# Mutating an antibody Fv against a tetratricopeptide repeat protein

The target was a tetratricopeptide repeat protein from *Streptomyces brevispora*, possibly a single domain of it.

Target sequence: MRPQDEGTADVPRARALLERHRGRSLRGLGRFEESRDRLGAALRYFRANGDTYNTARTLTDLAETWLDASDTAAARPLIEAAITTLSGQGAEYHVAHLRGMRERCLAEERGTG

Starting Fv, numbered sequentially along each chain: VH: EVKLHQSGAELVNPGASVKISCKAPGYTSSDDPFEWVKQRPGHGLEWIGEIDPEYDITNYNEKFKDKATFTADTSSNTAYMQLSSLTSDDSAVYYCAKISFRYWGQGTTVTVSS VL: DIELTQSPSSMYASLGERVTITCKASQDVYLLLNWFQQKPGKSPKTLIYHATSLKDGVPSRFSGSGSGQDYSLIISSLEFEDMGIYYCLQQYGITMTFGGGTKLELK

In silico complex, binder last:
């Protein structure tokens, strides 16, 4: 077995995508804490690779784990961060999705309050 | 409770190397990284780095990239950390952890004699 | 690297007191922050993961809160066994970093 490169991450793109896929699947199963573990790993790998687009997409996935658990306080700051980044990149479809998630947060907060 | 088992204490000469093992129970997932942490006496915790044994991917804290080398044996669910060119600053307790630090080893004390 | 600053570095508190320990990150860590307790001579023990999720088996008097750069660990009513050193850890950066620790002593 050959050791990895000294002092730097050597993370293939496929690994980052796999972790995000696993995170999305775990969220679908309601296993939110495990989902956030996988999505956190994906964030580290995409960020290490300088992939700001997929970093923001993965923040969206992370926010969905909180929203699906009805924790709007945790979800809201992640939604806002993702909107800021993806708007700066012209990702209109994904920004529209995030705005829908923001509206869900507001609706749930009104229902509780 | 899940416990990681680390190899025993080491007393070594300056300039030598040591290799610490960390074994996870067979029922734990092999696709989670092993994490390595240093704690000098009277000091806080420092992350050394991690190894994902399934993909053979390592990620080192730059502070430790010339000090630590990680390897793993997936068949025995065991990770290893080798520390090289030891000095008195390397005298510490070394921990391993898994599953985003939810589970920790008992620690391995390394003492570099003067 | 993302720096974590814990406050206070040490404190005295009485049994039954509400204790708050803070961890400030040098940039957003997006709730990817854990809290640990360490007793003398022992391994760290995870209390909270993902900023707010209580690990199974940890007493409910422990809770976590925060977002962005600002996170807190709260002990609602201090018990004798809660003495020790508390650390935060961020897992957003490629280099994970611990806070400097908060020593909690009984008054």
């Amino acid at each position: 077995m050959r050791p990895q490169d000294e002092g730097t991450a050597d993370v293939p793109r496929a690994r980052a995508l796999l972790e995000r896929h696993r995170g999305r699947s775990l969220r679908g199963l309601g296993r939110f804490e495990e989902s956030r573990d996988r999505l956190g790993a994906a964030l580290r790998y995409f960020r290490a690779n300088g992939d700001t687009y997929n970093t923001a997409r993965t923040l969206t996935d992370l926010a969905e784990t909180w929203l699906d658990a009805s924790d709007t306080a945790a979800a809201r700051p992640l939604i806002e961060a993702a909107i800021t980044t993806l708007s700066g990149q012209g990702a209109e479809y994904h920004v529209a999705h995030l705005r829908g998630m923001r509206e869900r947060c507001l609706a749930e907060e009104r229902g509780t309050g | 409770e899940v416990k990681l088992h680390q190899s025993g204490a080491e007393l070594v000469n300056p300039g030598a190397s040591v290799k610490i093992s960390c074994k996870a129970p067979g029922y734990t997932s092999s696709d989670d990284p092993f994490e390595w942490v240093k704690q000098r006496p009277g000091h806080g915790l420092e992350w050394i780095g991690e190894i994902d044994p399934e993909y053979d991917i390592t990620n080192y804290n730059e502070k430790f990239k010339d000090k630590a080398t990680f390897t793993a044996d997936t068949s025995s669910n065991t990770a290893y950390m080798q520390l090289s060119s030891l000095t008195s600053d390397d005298s510490a307790v070394y921990y391993c952890a898994k599953i985003s630090f939810r589970y920790w080893g008992q620690g391995t004390t390394v003492t570099v004699s003067s | 690297d993302i720096e974590l600053t814990q406050s206070p570095s040490s404190m005295y508190a009485s049994l039954g007191e509400r204790v708050t320990i803070t961890c400030k990150a040098s940039q957003d860590v997006y709730l990817l922050l854990n809290w640990f307790q360490q007793k003398p001579g022992k391994s760290p023990k995870t209390l909270i993961y993902h900023a707010t999720s209580l690990k199974d088996g940890v007493p409910s008097r422990f809770s976590g809160s925060g977002s962005g750069q600002d996170y807190s660990l709260i002990i609602s009513s201090l018990e004798f066994e809660d003495m020790g050193i508390y650390y935060c850890l961020q897992q957003y950066g490629i280099t994970m970093t611990f806070g400097g620790g908060t020593k909690l002593e009984l008054k």

All structures and binding outcomes described here were computed, and none came from an assay.

## Candidate 1

The starting design served as the reference, the best design so far. Predicted affinity following heavy-chain Thr58 to Lys and Ser100 to Asp turned out far lower. Thr58, in CDR-H2, had only grazed the target, while Ser100, in CDR-H3, had hydrogen-bonded to target Asp37. The candidate could not be placed reliably, but a carboxylate facing Asp37 would plausibly be repelled.

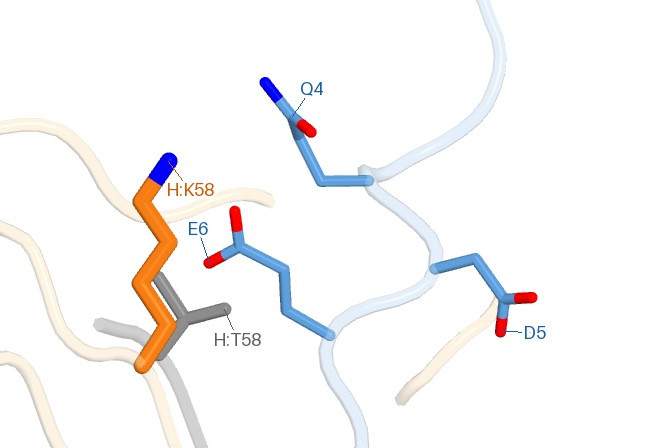
Heavy-chain Thr58 to Lys near target Gln4, Asp5 and Glu6, with the old side chain gray, the new one orange and target residues blue. Only one of the repeated predictions is pictured each time, with dashes for its possible hydrogen bonds; the description keeps to bonds found in a majority of the models.

## Candidate 2

Carrying heavy-chain Glu54 to Tyr and light-chain Leu31 to Tyr, the Fv was predicted to bind worse than the reference. Either side chain at heavy-chain 54 only brushed target Arg22. Leu31, in CDR-L1, had rested against target Trp66 and Ala74; tyrosine kept these, reached Leu78 and hydrogen-bonded to the Ala74 backbone. However, light-chain His50 and Ser67 lost their packing on target Asp37 and Pro77, respectively, suggesting that the larger ring displaced its neighbors.

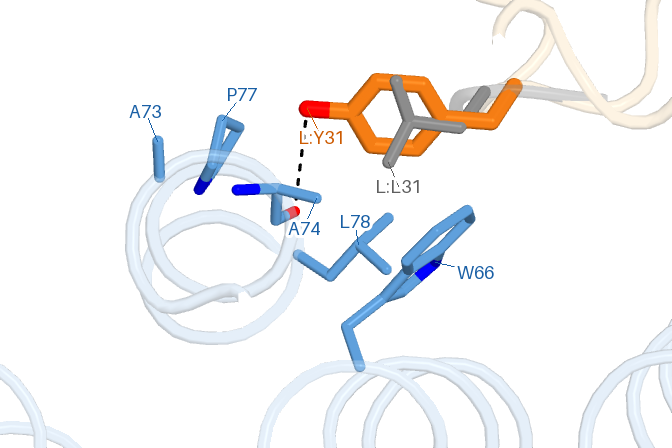
Light-chain Leu31 to Tyr beside target Trp66, Ala74 and Leu78.

## Candidate 3

Heavy-chain Thr58 to Tyr with light-chain Leu31 to Phe gave a binder likely looser than the reference. Tyr58 found no lasting partner. Phe31 retained target Ala74 but lost Trp66, and light-chain His50 and Ser67 gave up the same packing as before. A rigid ring may have fitted this hydrophobic patch less well than leucine.

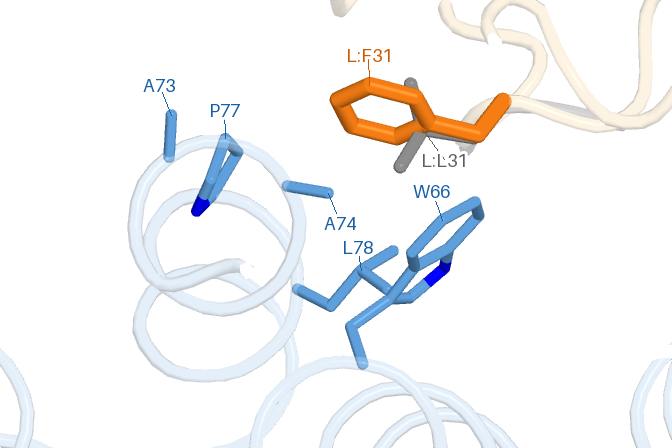
Light-chain Leu31 to Phe beside target Trp66, Ala74 and Pro77.

## Candidate 4

After light-chain Leu32 to Arg and Ile94 to Trp, computed affinity fell sharply. Leu32 had lain against target Gly40, and Ile94, in CDR-L3, against target Arg44 and Ala48. No dependable complex emerged. Glycine and alanine allow a close approach, which may have left little room for either a long, charged arginine or a bulky indole.

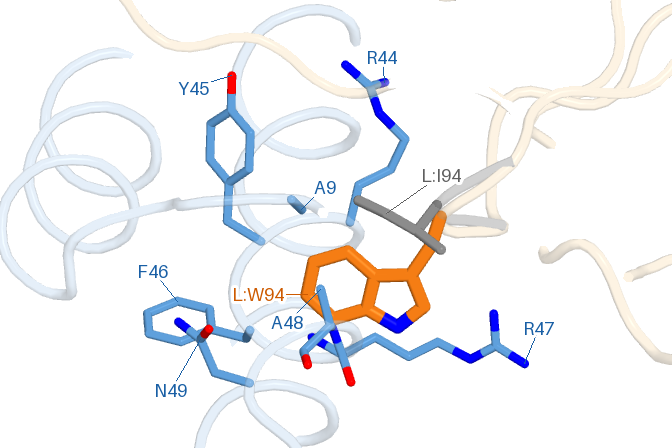
Light-chain Ile94 to Trp, laid onto the reference pose near target Arg44 and Ala48.

## Candidate 5

With heavy-chain Ile57 to Ser and Arg102 to Phe, the Fv was expected to bind far worse. Ile57 had packed against target Arg15, and Arg102, in CDR-H3, had formed a salt bridge with target Asp37. The Fv now sat differently, with Ser57 skimming target Leu26 and Arg31, and Phe102 against target Asp10 and Ala14. Losing the salt bridge may have released the original pose.

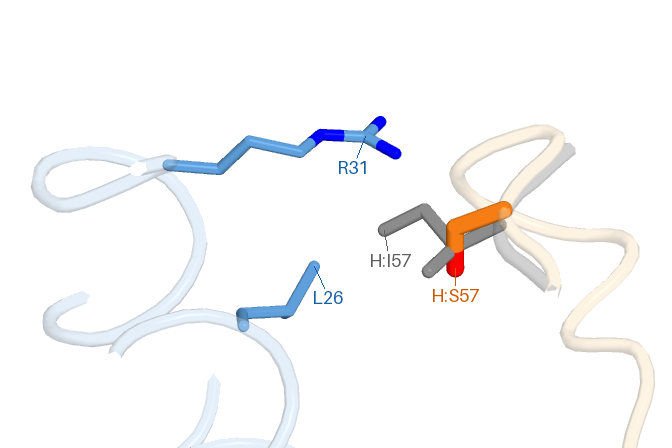
Heavy-chain Ile57 to Ser near target Leu26 and Arg31, with the old binder laid onto the new pose.

## Candidate 6

Heavy-chain Thr58 to Ser and Arg102 to Ala produced a binder likely much looser than the reference, and its placement was uncertain. The first mutation merely trimmed a methyl group at the edge of the interface. The second removed the charge pairing with target Asp37, making it the more probable cause.

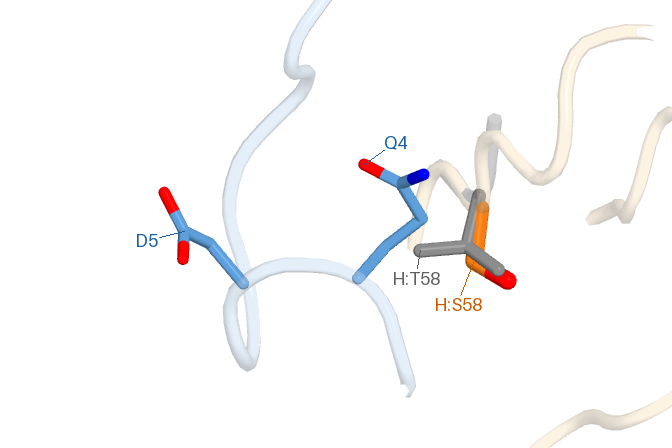
Heavy-chain Thr58 to Ser, laid onto the reference pose near target Gln4 and Asp5.

## Candidate 7

Predicted affinity following light-chain Leu31 to Asn and Gln91 to Tyr was far lower, with no convincing pose. Asparagine offered a polar amide to the target's Trp66 and Ala74 patch, where leucine had supplied hydrocarbon. Gln91 had lightly touched target Gly40 and Arg44, and tyrosine may have crowded them. Either mutation could have been responsible.

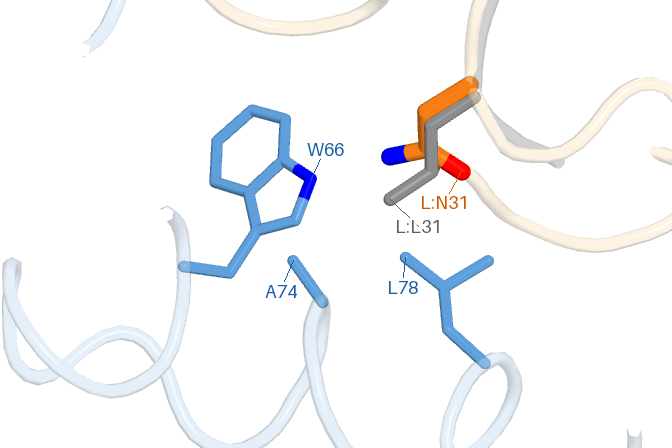
Light-chain Leu31 to Asn, laid onto the reference pose beside target Trp66, Ala74 and Leu78.

## Candidate 8

Carrying heavy-chain Ser100 to Gln and light-chain Ile94 to Glu, the Fv bound worse in the model. Gln100 leaned on target Asp37 without making serine's hydrogen bond, and light-chain His50 no longer packed there. Glu94 kept target Ala48 but lost Arg44, forming no salt bridge in exchange. A complementary charge nearby evidently did not guarantee a pairing.

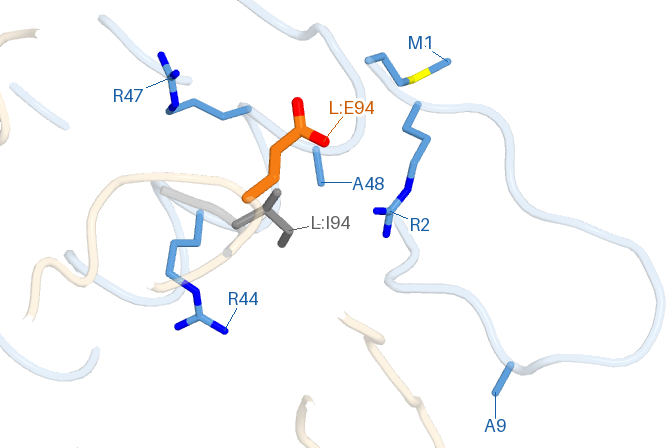
Light-chain Ile94 to Glu near target Arg44, Arg47 and Ala48.

## Candidate 9

Heavy-chain Ile99 to Asp with light-chain Leu31 to Trp left the binder likely far looser, with no trustworthy placement. Ile99 had been at the fringe of target Asp37, so the mutation risked bringing like charges together. Tryptophan may also have been too large for leucine's place against target Trp66 and Ala74.

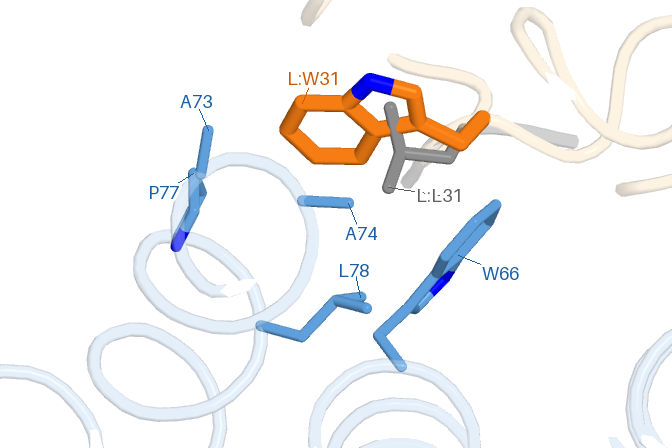
Light-chain Leu31 to Trp near target Trp66, Ala74 and Leu78.

## Candidate 10

Following heavy-chain Tyr55 to Phe and light-chain Thr95 to Leu, predicted affinity was higher, and this candidate became the reference. Phe55, in CDR-H2, packed against target Arg15 and Leu18 just as tyrosine had, so the hydroxyl appeared dispensable. Neither residue at light-chain 95 held a steady target contact. The contacts did not explain the gain. Light-chain His50 even lost its packing on target Asp37, so that loss alone probably did not account for the earlier declines.

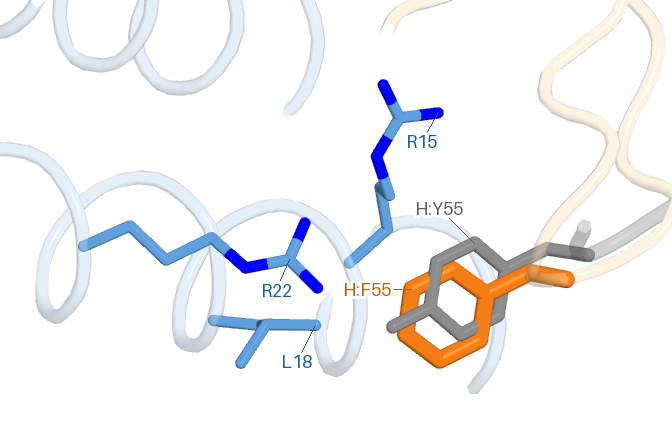
Heavy-chain Tyr55 to Phe beside target Arg15, Leu18 and Arg22.

## Candidate 11

Bearing heavy-chain Phe55 to Val and light-chain Ile94 to Gly, the Fv was predicted to bind far worse than the new reference. Val55 lost the hold on target Arg15 and Leu18, and Gly94 only grazed target Ala48, where isoleucine had packed. The light-chain Gln91 backbone also lost its hydrogen bond to target Arg44. Gains elsewhere, including a hydrogen bond from light-chain Tyr49 to target Glu33, apparently could not offset the missing nonpolar surface.

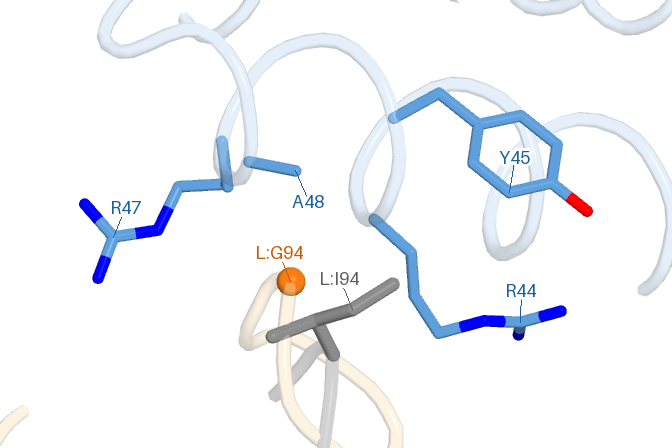
Light-chain Ile94 to Gly near target Arg44, Arg47 and Ala48.

## Candidate 12

Heavy-chain Arg102 to Thr with light-chain Tyr92 to Ile yielded a binder likely much looser, whose pose remained unresolved. Tyr92, in CDR-L3, had packed against target Leu43 and Arg47 and hydrogen-bonded to the latter. Its replacement could not be judged separately, because threonine also removed the positive charge facing target Asp37.

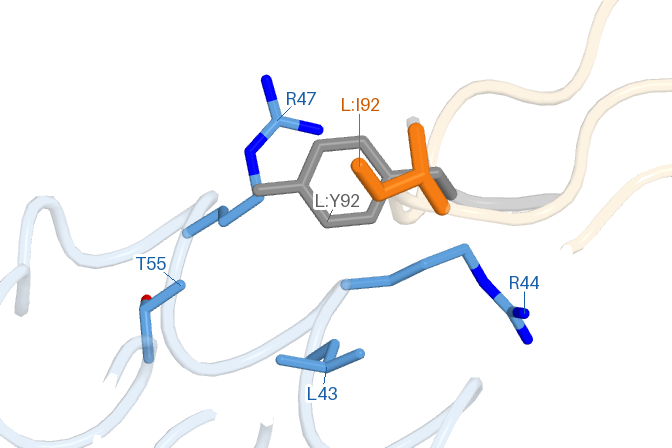
Light-chain Tyr92 to Ile, laid onto the reference pose beside target Leu43 and Arg47.

## Candidate 13

Computed affinity after light-chain Ser53 to Arg and Gly93 to Arg came out lower. Both original residues had been marginal to the interface. Arg53, in CDR-L2, gained a salt bridge with target Glu33 and packing on Trp66, but approached target Arg36. Arg93 pressed against target Arg47, and light-chain Leu32 lost touch with target Leu62. Repulsion from the target's arginines plausibly outweighed the new attraction.

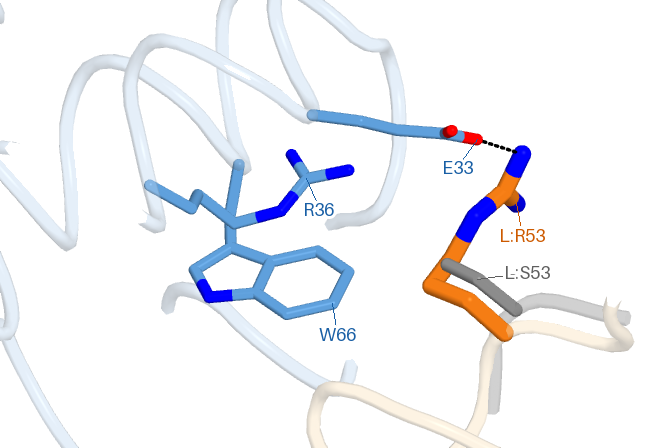
Light-chain Ser53 to Arg among target Glu33, Arg36 and Trp66.

## Candidate 14

Carrying heavy-chain Asp31 to Tyr and Ile57 to Asn, the Fv was predicted to bind better, and it became the reference. Position 31, in CDR-H1, surrendered a salt bridge with target Arg38 and gained no steady contact. Asn57 exchanged a glancing touch on target Val11 and Arg15 for a hydrogen bond to target Tyr45.

CDR-L3 also rearranged its contacts: the light-chain Gly93 and Ile94 backbones took over from Gln91 in hydrogen-bonding to target Arg44, while Tyr92 lost its hydrogen bond to target Arg47. The new bonds may have helped, but neither mutation could be credited alone.

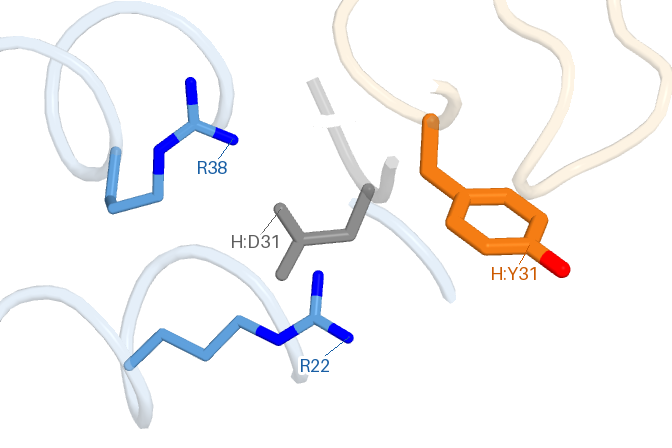
Heavy-chain Asp31 to Tyr near target Arg22 and Arg38.

## Candidate 15

Heavy-chain Arg102 to Asn with light-chain Tyr92 to Glu gave a binder likely far looser than the reference, without a credible pose. Neutral asparagine could not reproduce the salt bridge to target Asp37. Glutamate might have paired with target Arg47, but it also placed charge where tyrosine had covered the hydrophobic target Leu43.

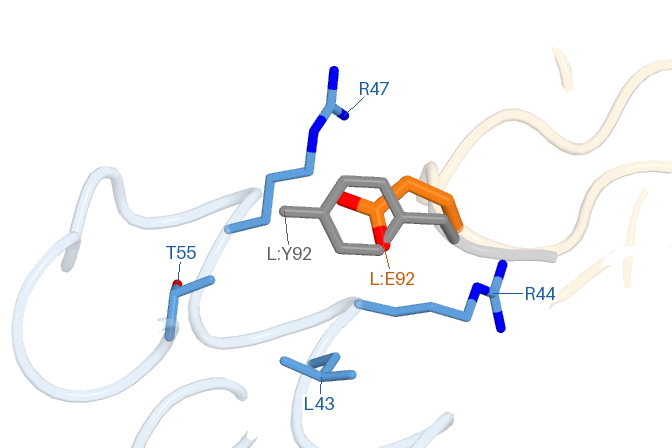
Light-chain Tyr92 to Glu, laid onto the reference pose beside target Leu43 and Arg47.

## Candidate 16

Following heavy-chain Phe55 to Val and Asn57 to Thr, predicted affinity dropped. Val55 touched target Arg15 but no longer reached Leu18. Thr57 hydrogen-bonded to Arg15 in place of target Tyr45, which also lost its bond to heavy-chain Asn59. Light-chain Ile94 let go of target Arg44. As in candidate 11, valine seemed too short to replace the ring.

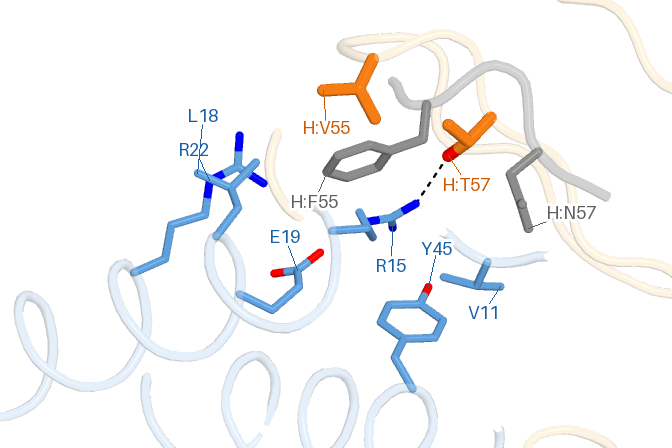
Heavy-chain Phe55 to Val and Asn57 to Thr near target Arg15, Leu18 and Tyr45.

## Candidate 17

With heavy-chain Asn57 to Ile and light-chain Tyr92 to Val, the Fv was expected to bind better, and it became the reference. The restored Ile57 traded the hydrogen bond to target Tyr45 for packing on Val11 and Arg15. Val92 kept target Arg47 but released Leu43, which light-chain Tyr30 then covered. Light-chain Leu32 regained target Leu62, although Ile94 lost its packing on target Arg44.

The smaller residue at 92 may have let CDR-L1 settle closer. Since a branched aliphatic residue was tolerated there, the loss of heavy-chain Arg102 became the likelier explanation for candidate 12.

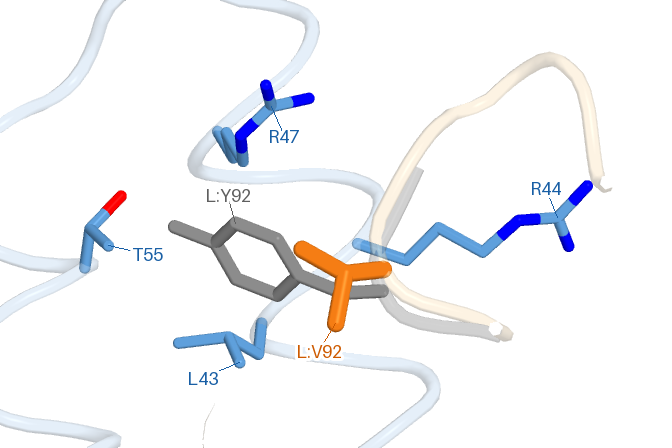
Light-chain Tyr92 to Val beside target Leu43 and Arg47.

## The resulting design and the target's preferences

Candidate 17 was the best overall, with a confidently modelled interface and far better predicted binding than the starting design. It carried heavy-chain Asp31 to Tyr and Tyr55 to Phe, and light-chain Tyr92 to Val and Thr95 to Leu. In this complex, heavy-chain Tyr31 packed against target Arg22 and Arg38.

Final sequence: VH: EVKLHQSGAELVNPGASVKISCKAPGYTSSYDPFEWVKQRPGHGLEWIGEIDPEFDITNYNEKFKDKATFTADTSSNTAYMQLSSLTSDDSAVYYCAKISFRYWGQGTTVTVSS VL: DIELTQSPSSMYASLGERVTITCKASQDVYLLLNWFQQKPGKSPKTLIYHATSLKDGVPSRFSGSGSGQDYSLIISSLEFEDMGIYYCLQQVGILMTFGGGTKLELK

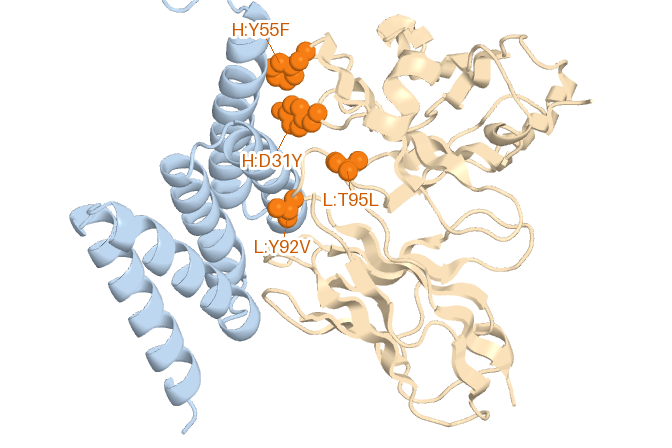
The final complex, with the target pale blue, the binder pale orange and side chains that differ from the start as orange spheres.

The predictions favored a positive charge at heavy-chain 102 and a small hydrogen-bonding side chain at heavy-chain 100, both facing target Asp37. Every candidate lacking Arg102 fared far worse, although each carried a second mutation. Heavy-chain Asp32, Glu50, Asp52 and Glu54 paired with target Arg38, Arg44, Arg15 and Arg22, respectively, though the value of these pairs was never isolated.

The favored packing came from an aromatic ring at heavy-chain 55 over target Arg15 and Leu18, with isoleucine at 57 alongside. In the light chain, Tyr30, Leu31 and Leu32 covered the hydrophobic surface around target Leu43, Leu62, Trp66 and Leu78. Moderate aliphatic side chains suited light-chain 92 and 94, with the neighboring backbone available to target Arg44.

The predictions argued against new acids near target Asp37, new arginines beside target Arg36 or Arg47, rings or a polar amide at light-chain 31, and shortening heavy-chain 55 to valine.